Researcher: The target is BrnA, the antitoxin of a type II toxin-antitoxin system from Aquamicrobium. The site spans strands and loops that mix acidic and hydrophobic side chains.

Target: MRGKRFSVVLDPTNLWTVWDGEEETPAVFGDRVLCSLSESEACSACDVLNAIDERRRWRRPQPVSQEGLRMENVLDPEVIAKFKATGPGWQSRINEVLRAAKL

Starting nanobody: QLQLVESGGGLVQPGGSLRLSCEASGFTVSSRFMGWYRQAPGKQRELVAFISKRGKTRYADSVKGRFTISRDNAKNTVYLQMNSLRPEDTAIYYCATYEPVSPGSDEEMLYWGKGTPVTVSS

Folding the sequences together gives this model.
């Protein structure tokens, strides 16, 4: 059993930060530092980053519509809805954003 | 016992430069995350820049290319070089360090200084 890399902490702004336990800094997603977030935003981003980190470390085949983990099953419905609202190709846009994340 | 003392703030015209200093005591600046935050009157405090214990730096989008964070381990001090200052950079600037601690640790998670005011006006 291993602990999660990312956690949600109250930061000096009295808002929420996703903390990267390996880098010992606020987490960075793409070019964005994940600080001064609402609690909901921080929890959602934290869950996404931990899901990516776990998938990288425990690689498994992931059929799109069958057994195994799907992006839609590991992300908050609010995050999925936000990307779906951008129209066709939303799953690829999620993948591009996550691929650019520095973990 | 940990303390952070900011200095170097002042009044400057748009386009000018200032260098802020944050002198630490009770710990070594290279042993922890160090960040600069700012708070304008009536606004929420926001992150400006940070430097990791390994020396990696990151910046808020609003200051990228204009501000540079650095540290001098011999002086146990972290700096914020602010160039091309704009009126919207007017704020009280705070140095801070924090991190989640292990369960059962007596270490505190958050320390910051009293702030140093910066005013950018034409």
């Amino acid at each position: 059993m291993r602990g999660k890399r990312f956690s949600v902490v109250l930061d000096p702004t009295n808002l929420w930060t996703v903390w990267d336990g390996e880098e010992e800094t606020p987490a960075v997603f793409g070019d964005r530092v994940l600080c001064s977030l609402s609690e909901s935003e921080a929890c959602s981003a934290c869950d996404v980053l931990n899901a990516i980190d776990e998938r990288r470390r425990w690689r498994r085949p992931q059929p799109v519509s069958q057994e195994g983990l799907r992006m839609e099953n590991v992300l908050d419905p609010e995050v999925i809805a936000k990307f779906k609202a951008t129209g066709p190709g939303w799953q690829s846009r999620i993948n591009e954003v996550l691929r650019a994340a520095k973990l | 016992q940990l303390q952070l003392v900011e200095s170097g703030g002042g009044l400057v015209q748009p386009g000018g430069s200032l260098r802020l200093s944050c002198e630490a005591s009770g710990f070594t600046v290279s042993s922890r995350f160090m960040g600069w935050y700012r708070q304008a009157p009536g606004k929420q405090r926001e992150l400006v820049a940070f430097i990791s214990k390994r020396g990696k730096t990151r910046y808020a989008d609003s200051v990228k290319g204009r501000f540079t964070i650095s540290r001098d381990n011999a002086k146990n001090t972290v700096y914020l070089q602010m160039n091309s200052l704009r009126p919207e950079d007017t704020a009280i600037y705070y140095c801070a360090t924090y991190e989640p601690v292990s369960p059962g640790s007596d270490e505190e998670m958050l320390y910051w200084g009293k702030g140093t005011p910066v005013t950018v006006s034409s």

Modeller: All structures and binding effects here come from computation rather than measurement. Numbering runs sequentially along each chain, not by an antibody scheme.

Researcher: Each design mutates the current lead, initially this nanobody. What does Y98I do in CDR3, where tyrosine touches target V9, D11, P12 and W19?

Modeller: Predicted binding is unchanged, so tyrosine stays. Isoleucine still meets target V9 and W19, which may suffice in this pose.

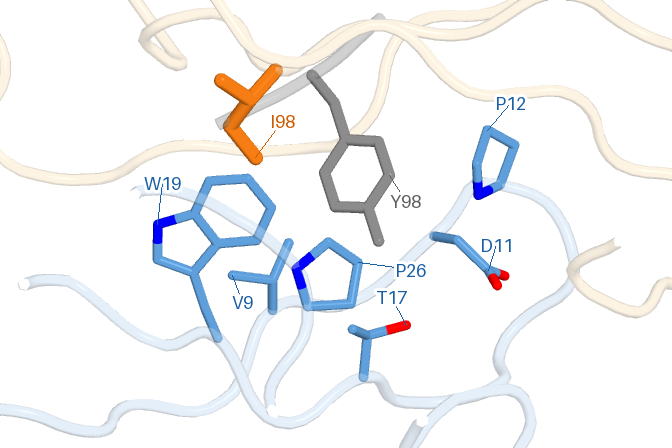
Y98I near target V9, D11, P12 and W19, with the old side chain gray, the new orange and target residues blue. Only one of the repeated predictions is pictured each time, with dashes for its possible hydrogen bonds; the text goes by what most predictions agree on, which may be fewer bonds.

Researcher: And F33L+S52K? In CDR1, F33 rests against target W19, T25 and P26, while CDR2's S52 grazes target T25.

Modeller: That design scores below the current lead and has no reliable pose. Lost aromatic packing or crowding by lysine could be responsible, but their effects cannot be separated.

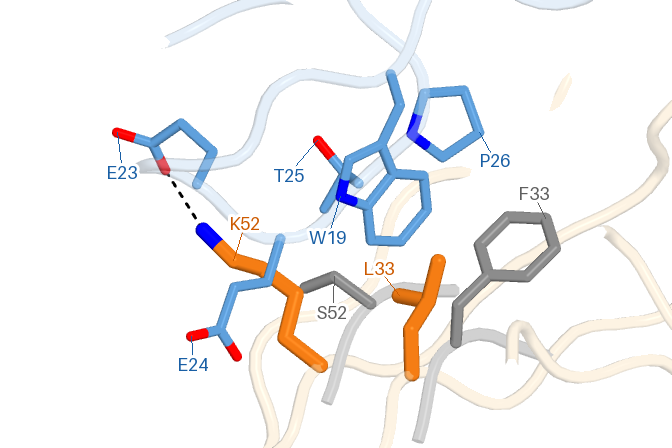
F33L+S52K beside target W19, T25 and P26.

Researcher: CDR3's E108 has no lasting target contact. What about E108K?

Modeller: It is predicted to improve binding and becomes the current lead. Lysine hydrogen-bonds to target N14, and the pose shifts. Reversing the charge probably suits this acidic site.

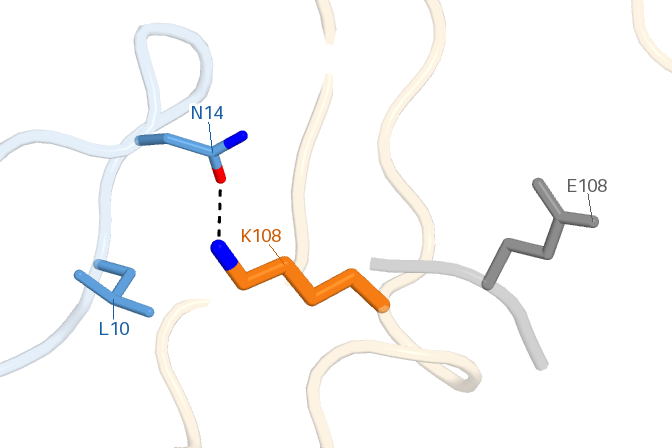
E108K near target L10 and N14, with the old binder laid onto the new pose.

Researcher: CDR2's R54 now forms a salt bridge with target E24. How does R54N fare?

Modeller: Predicted binding is reduced. No dependable pose emerges, so losing the charge attraction is only a plausible cause.

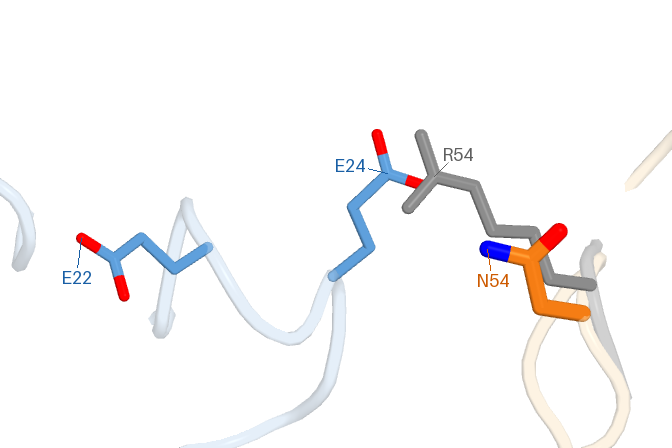
R54N beside target E22 and E24.

Researcher: What if K108R replaces the lysine bonded to target N14?

Modeller: The modelled interface improves, making this the current lead. Arginine keeps that bond, lies against target L10 and hydrogen-bonds to the backbone of target L10 and D11. Its broad, donor-rich tip likely allows the extra bonds.

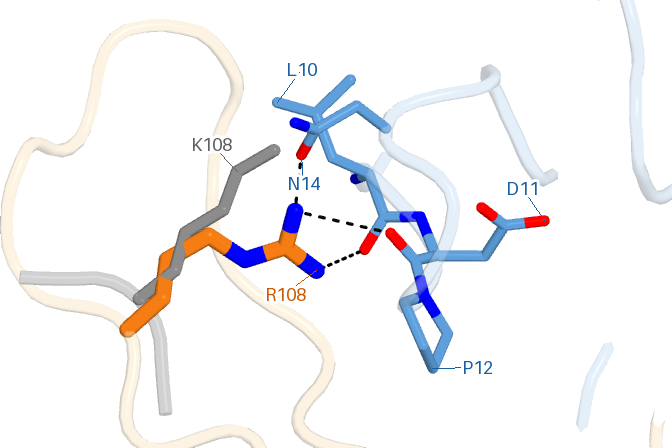
K108R with target L10, D11 and N14.

Researcher: Binder Y98 now contacts target D11, P12, W19 and P26. Does removing its hydroxyl with Y98F matter?

Modeller: It is expected to be a weaker binder. Of those contacts, phenylalanine retains only target P12, suggesting the hydroxyl helps seat the ring.

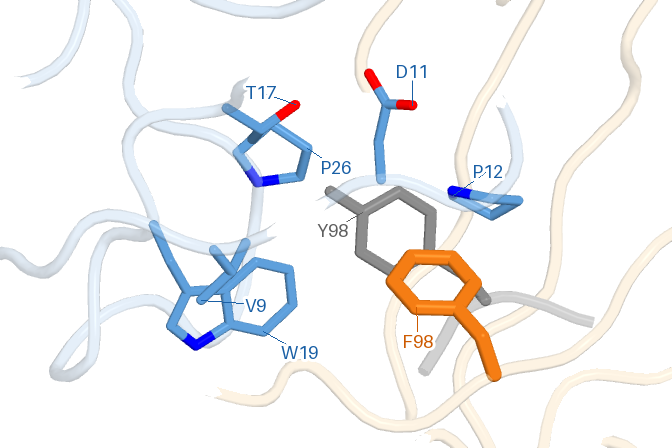
Y98F among target D11, P12, W19 and P26.

Researcher: And Y98I on the current lead, starting from those same tyrosine contacts?

Modeller: This time predicted binding is greatly reduced. Isoleucine makes no stable contact, and binder V101 loses its backbone hydrogen bond to target L10. The shifted pose seems more dependent on tyrosine, so a mutation tolerated in one background can be costly in another.

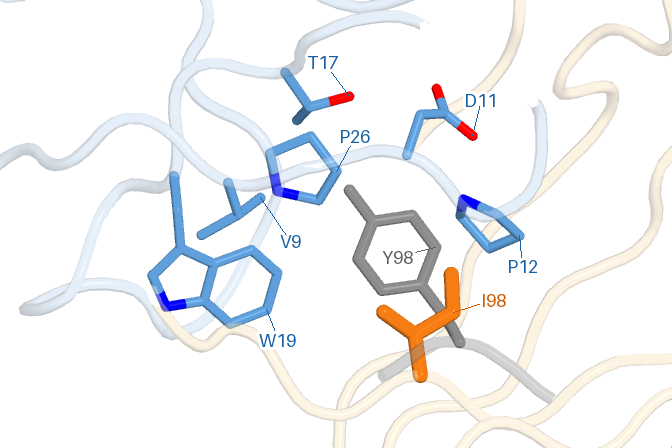
Y98I among target D11, P12, W19 and P26.

Researcher: Consider R58W+E99L. CDR2's R58 touches target T25, V28 and V33, hydrogen-bonding to T25 and the P26 backbone. CDR3's E99 just brushes target L10.

Modeller: This design scores above the current lead and replaces it. The pose shifts, with tryptophan covering target V28 and V33 and hydrogen-bonding to the target D31 backbone. Leucine has no persistent contact. Hydrophobic packing or removal of a negative charge could help, but neither mutation can be credited alone.

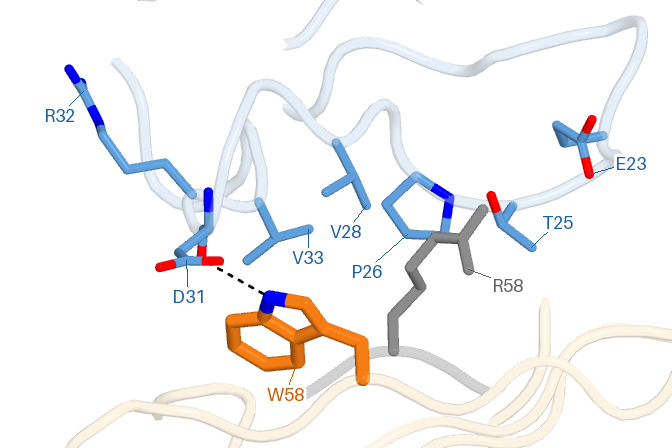
R58W near target T25, P26, V28, D31 and V33.

Researcher: In CDR2, K53 leans on target E24 and forms a salt bridge with it. What follows from K53H?

Modeller: It scores about level, and lysine stays. Histidine touches target E24 without the bridge, so that charge pair appears dispensable.

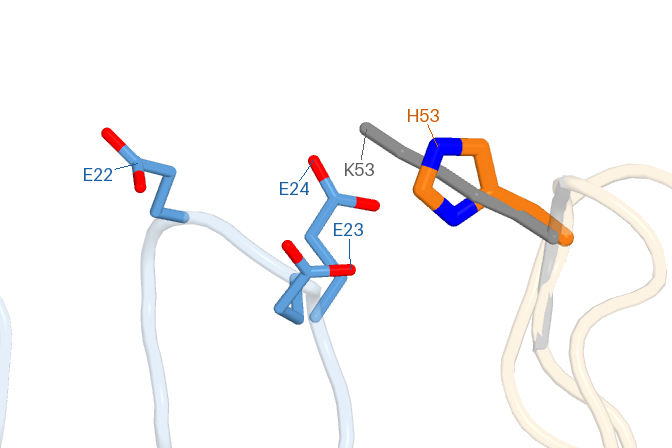
K53H beside target E22, E23 and E24.

Researcher: What about F33K, where the ring now sits on target T25 and P26?

Modeller: That is predicted to impair binding severely. There is no trustworthy pose to inspect, but a flexible, charged chain probably substitutes poorly for a flat hydrophobic ring.

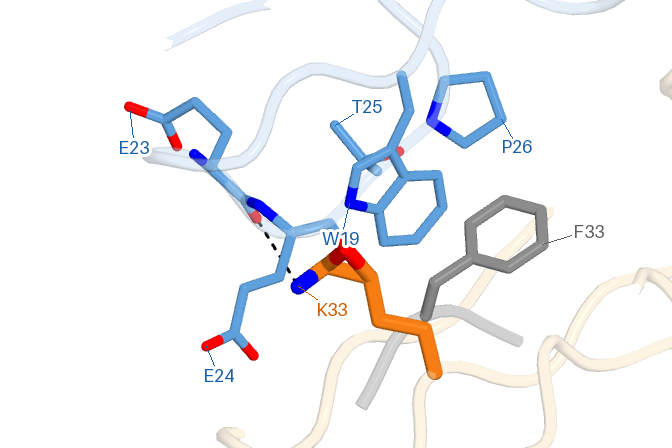
F33K near target W19, T25 and P26.

Researcher: Binder Y98 now meets target V9 and W19 and hydrogen-bonds to target D11 and T17. How does Y98V compare?

Modeller: The modelled interface deteriorates. Valine holds on to target W19 alone, presumably because it lacks tyrosine's reach and hydroxyl.

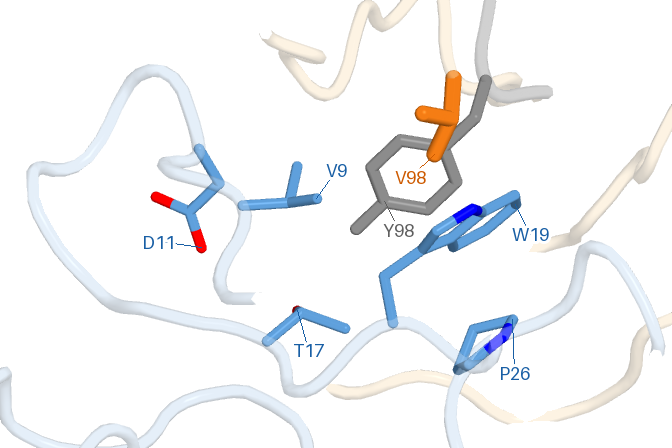
Y98V with target V9, D11, T17 and W19.

Researcher: And R54Y, with the arginine now bridging to target E23?

Modeller: Predicted binding is essentially unchanged, so arginine remains. Tyrosine lies against target E23, perhaps compensating for the salt bridge in a way the smaller asparagine cannot in the earlier background.

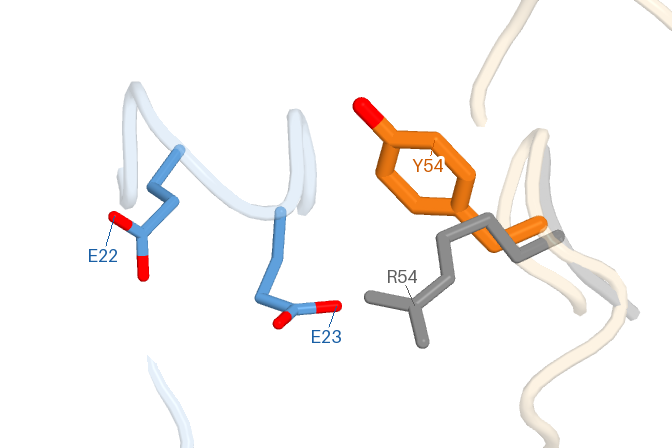
R54Y beside target E22 and E23.

Researcher: In this pose, binder R108 rests on target W19. What does R108P do?

Modeller: It scores alongside the current lead and is not adopted. Proline contacts target V9 and W19, so nonpolar packing apparently serves as well as arginine here.

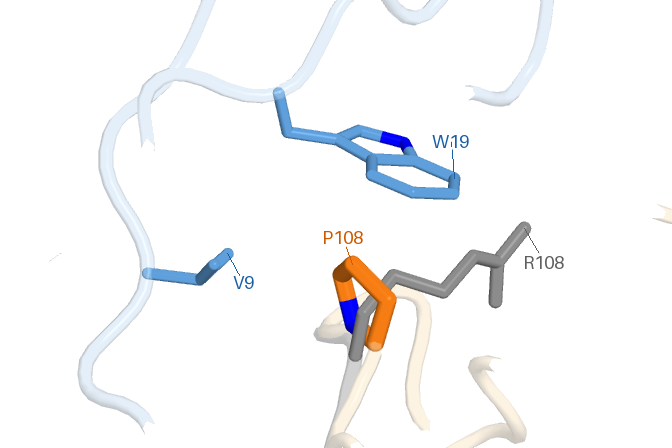
R108P with target V9 and W19.

Researcher: CDR3's L110 sits against target D11 and P12. What happens with L110R?

Modeller: It is expected to be a much weaker binder. Arginine keeps those contacts, adding a salt bridge to target D11 and a hydrogen bond to target T17, so local contacts don't explain the result. The cost may lie elsewhere, as binder W58 loses target V28 and D31.

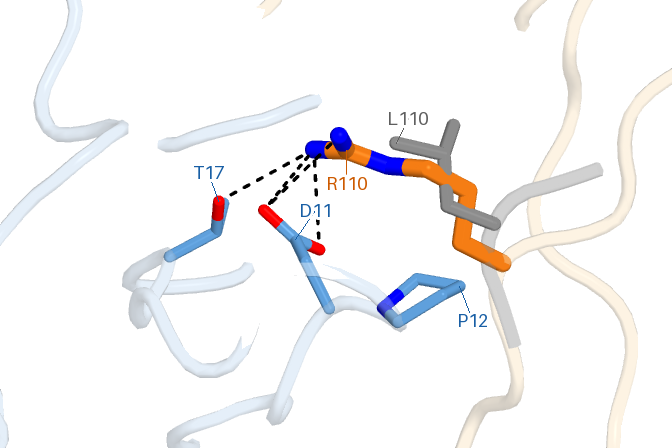
L110R near target D11, P12 and T17.

Researcher: And L110G, removing the side chain that meets target D11 and P12?

Modeller: Predicted binding is reduced. Glycine only skims target V9, and binder W58 again loses target V28 and D31. Leucine may help position the wider interface.

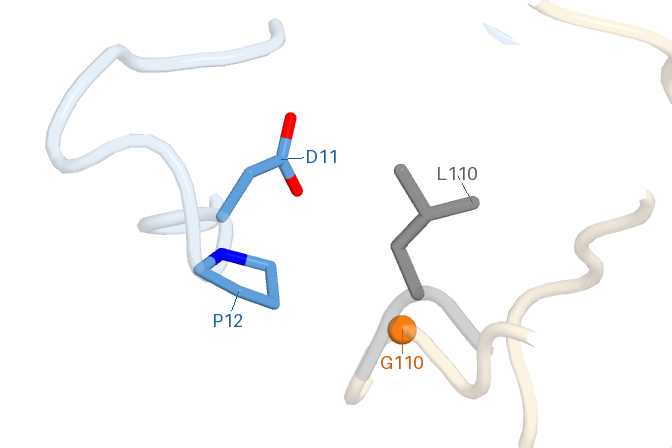
L110G beside target D11 and P12.

Researcher: How about K53R, at the salt bridge to target E24?

Modeller: Predicted binding holds steady, and lysine is kept. Arginine reproduces both the packing and the bridge, consistent with a tolerant position.

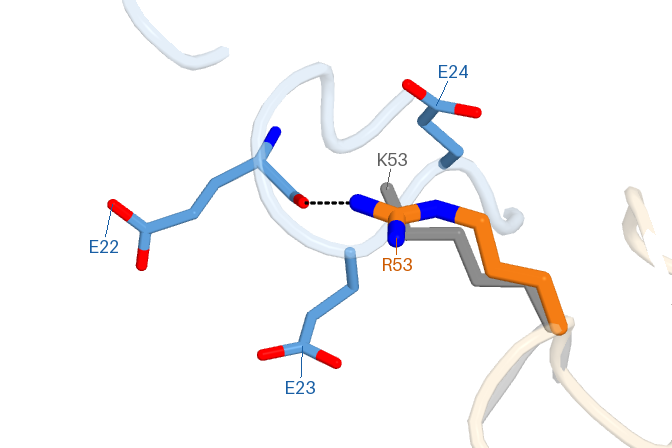
K53R near target E22, E23 and E24.

Researcher: F33W enlarges the ring on target T25 and P26. What is the result?

Modeller: It scores below the current lead. Tryptophan keeps that packing and hydrogen-bonds to target T25, but binder F50 loses target T25 and binder W58 loses target V28. The extra bulk may displace its neighbours.

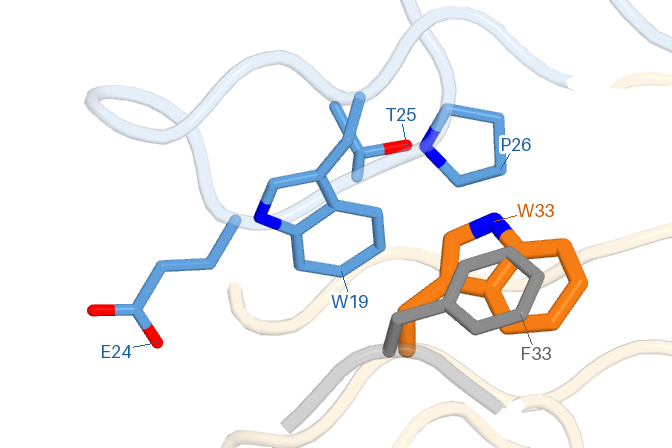
F33W with target W19, E24, T25 and P26.

Researcher: What does S52F do, where serine lightly touches target T25?

Modeller: The modelled interface deteriorates sharply. Phenylalanine presses against target T25, while binder F50 loses that residue and binder K53 loses target E24. Since K53H gives up the salt bridge without penalty, crowding seems a likelier cause than the lost charge pair.

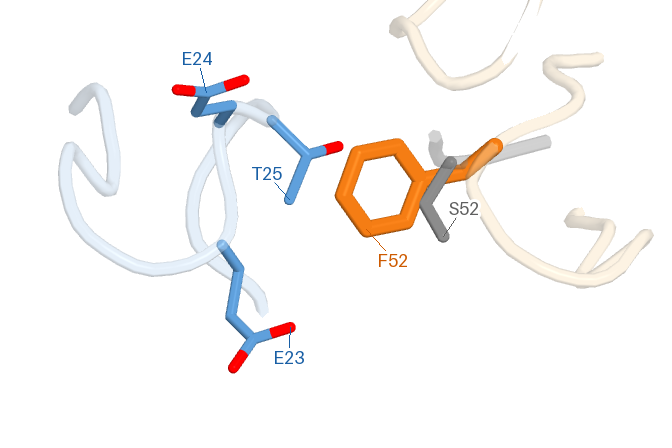
S52F beside target E23, E24 and T25.

Researcher: Which design is best overall?

Modeller: The one carrying R58W+E99L+E108R relative to the start. It is expected to be a far stronger binder, though confidence in its predicted interface is moderate.

Final nanobody: QLQLVESGGGLVQPGGSLRLSCEASGFTVSSRFMGWYRQAPGKQRELVAFISKRGKTWYADSVKGRFTISRDNAKNTVYLQMNSLRPEDTAIYYCATYLPVSPGSDERMLYWGKGTPVTVSS

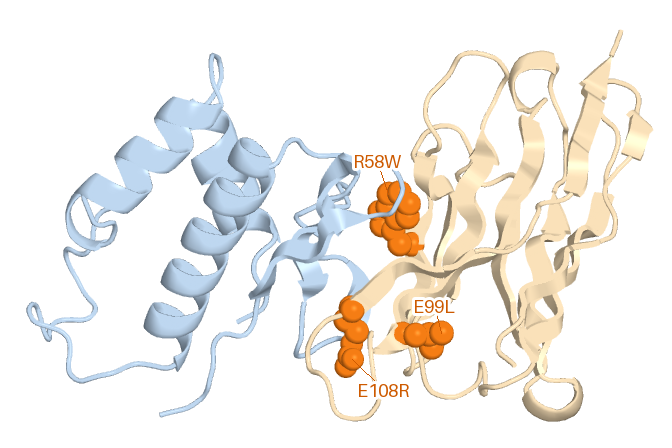
The final complex, with the target pale blue, the binder pale orange and side chains that differ from the start as orange spheres.

Researcher: What does this target want from a binder?

Modeller: The predictions favor well-fitted hydrophobic side chains, supported by hydrogen bonds. In CDR3, that means Y98 against target V9 and W19, bonding to target D11 and T17, and L110 against target D11 and P12. Binder F33 suits target T25 and P26. Binder W58 covers target V28 and V33, though it is favored only as a pair with L99.

Binder position 108 prefers arginine to lysine and lysine to glutamate, with proline comparable in the final pose. Facing target E23 and E24, positive charge appears optional: binder 53 accepts lysine, arginine or histidine, and 54 accepts arginine or tyrosine.

On the binder, the predictions argue against lysine or tryptophan at 33, bulk at 52, asparagine at 54, replacing Y98, and arginine or glycine at 110, even where the replacement adds a hydrogen bond or salt bridge.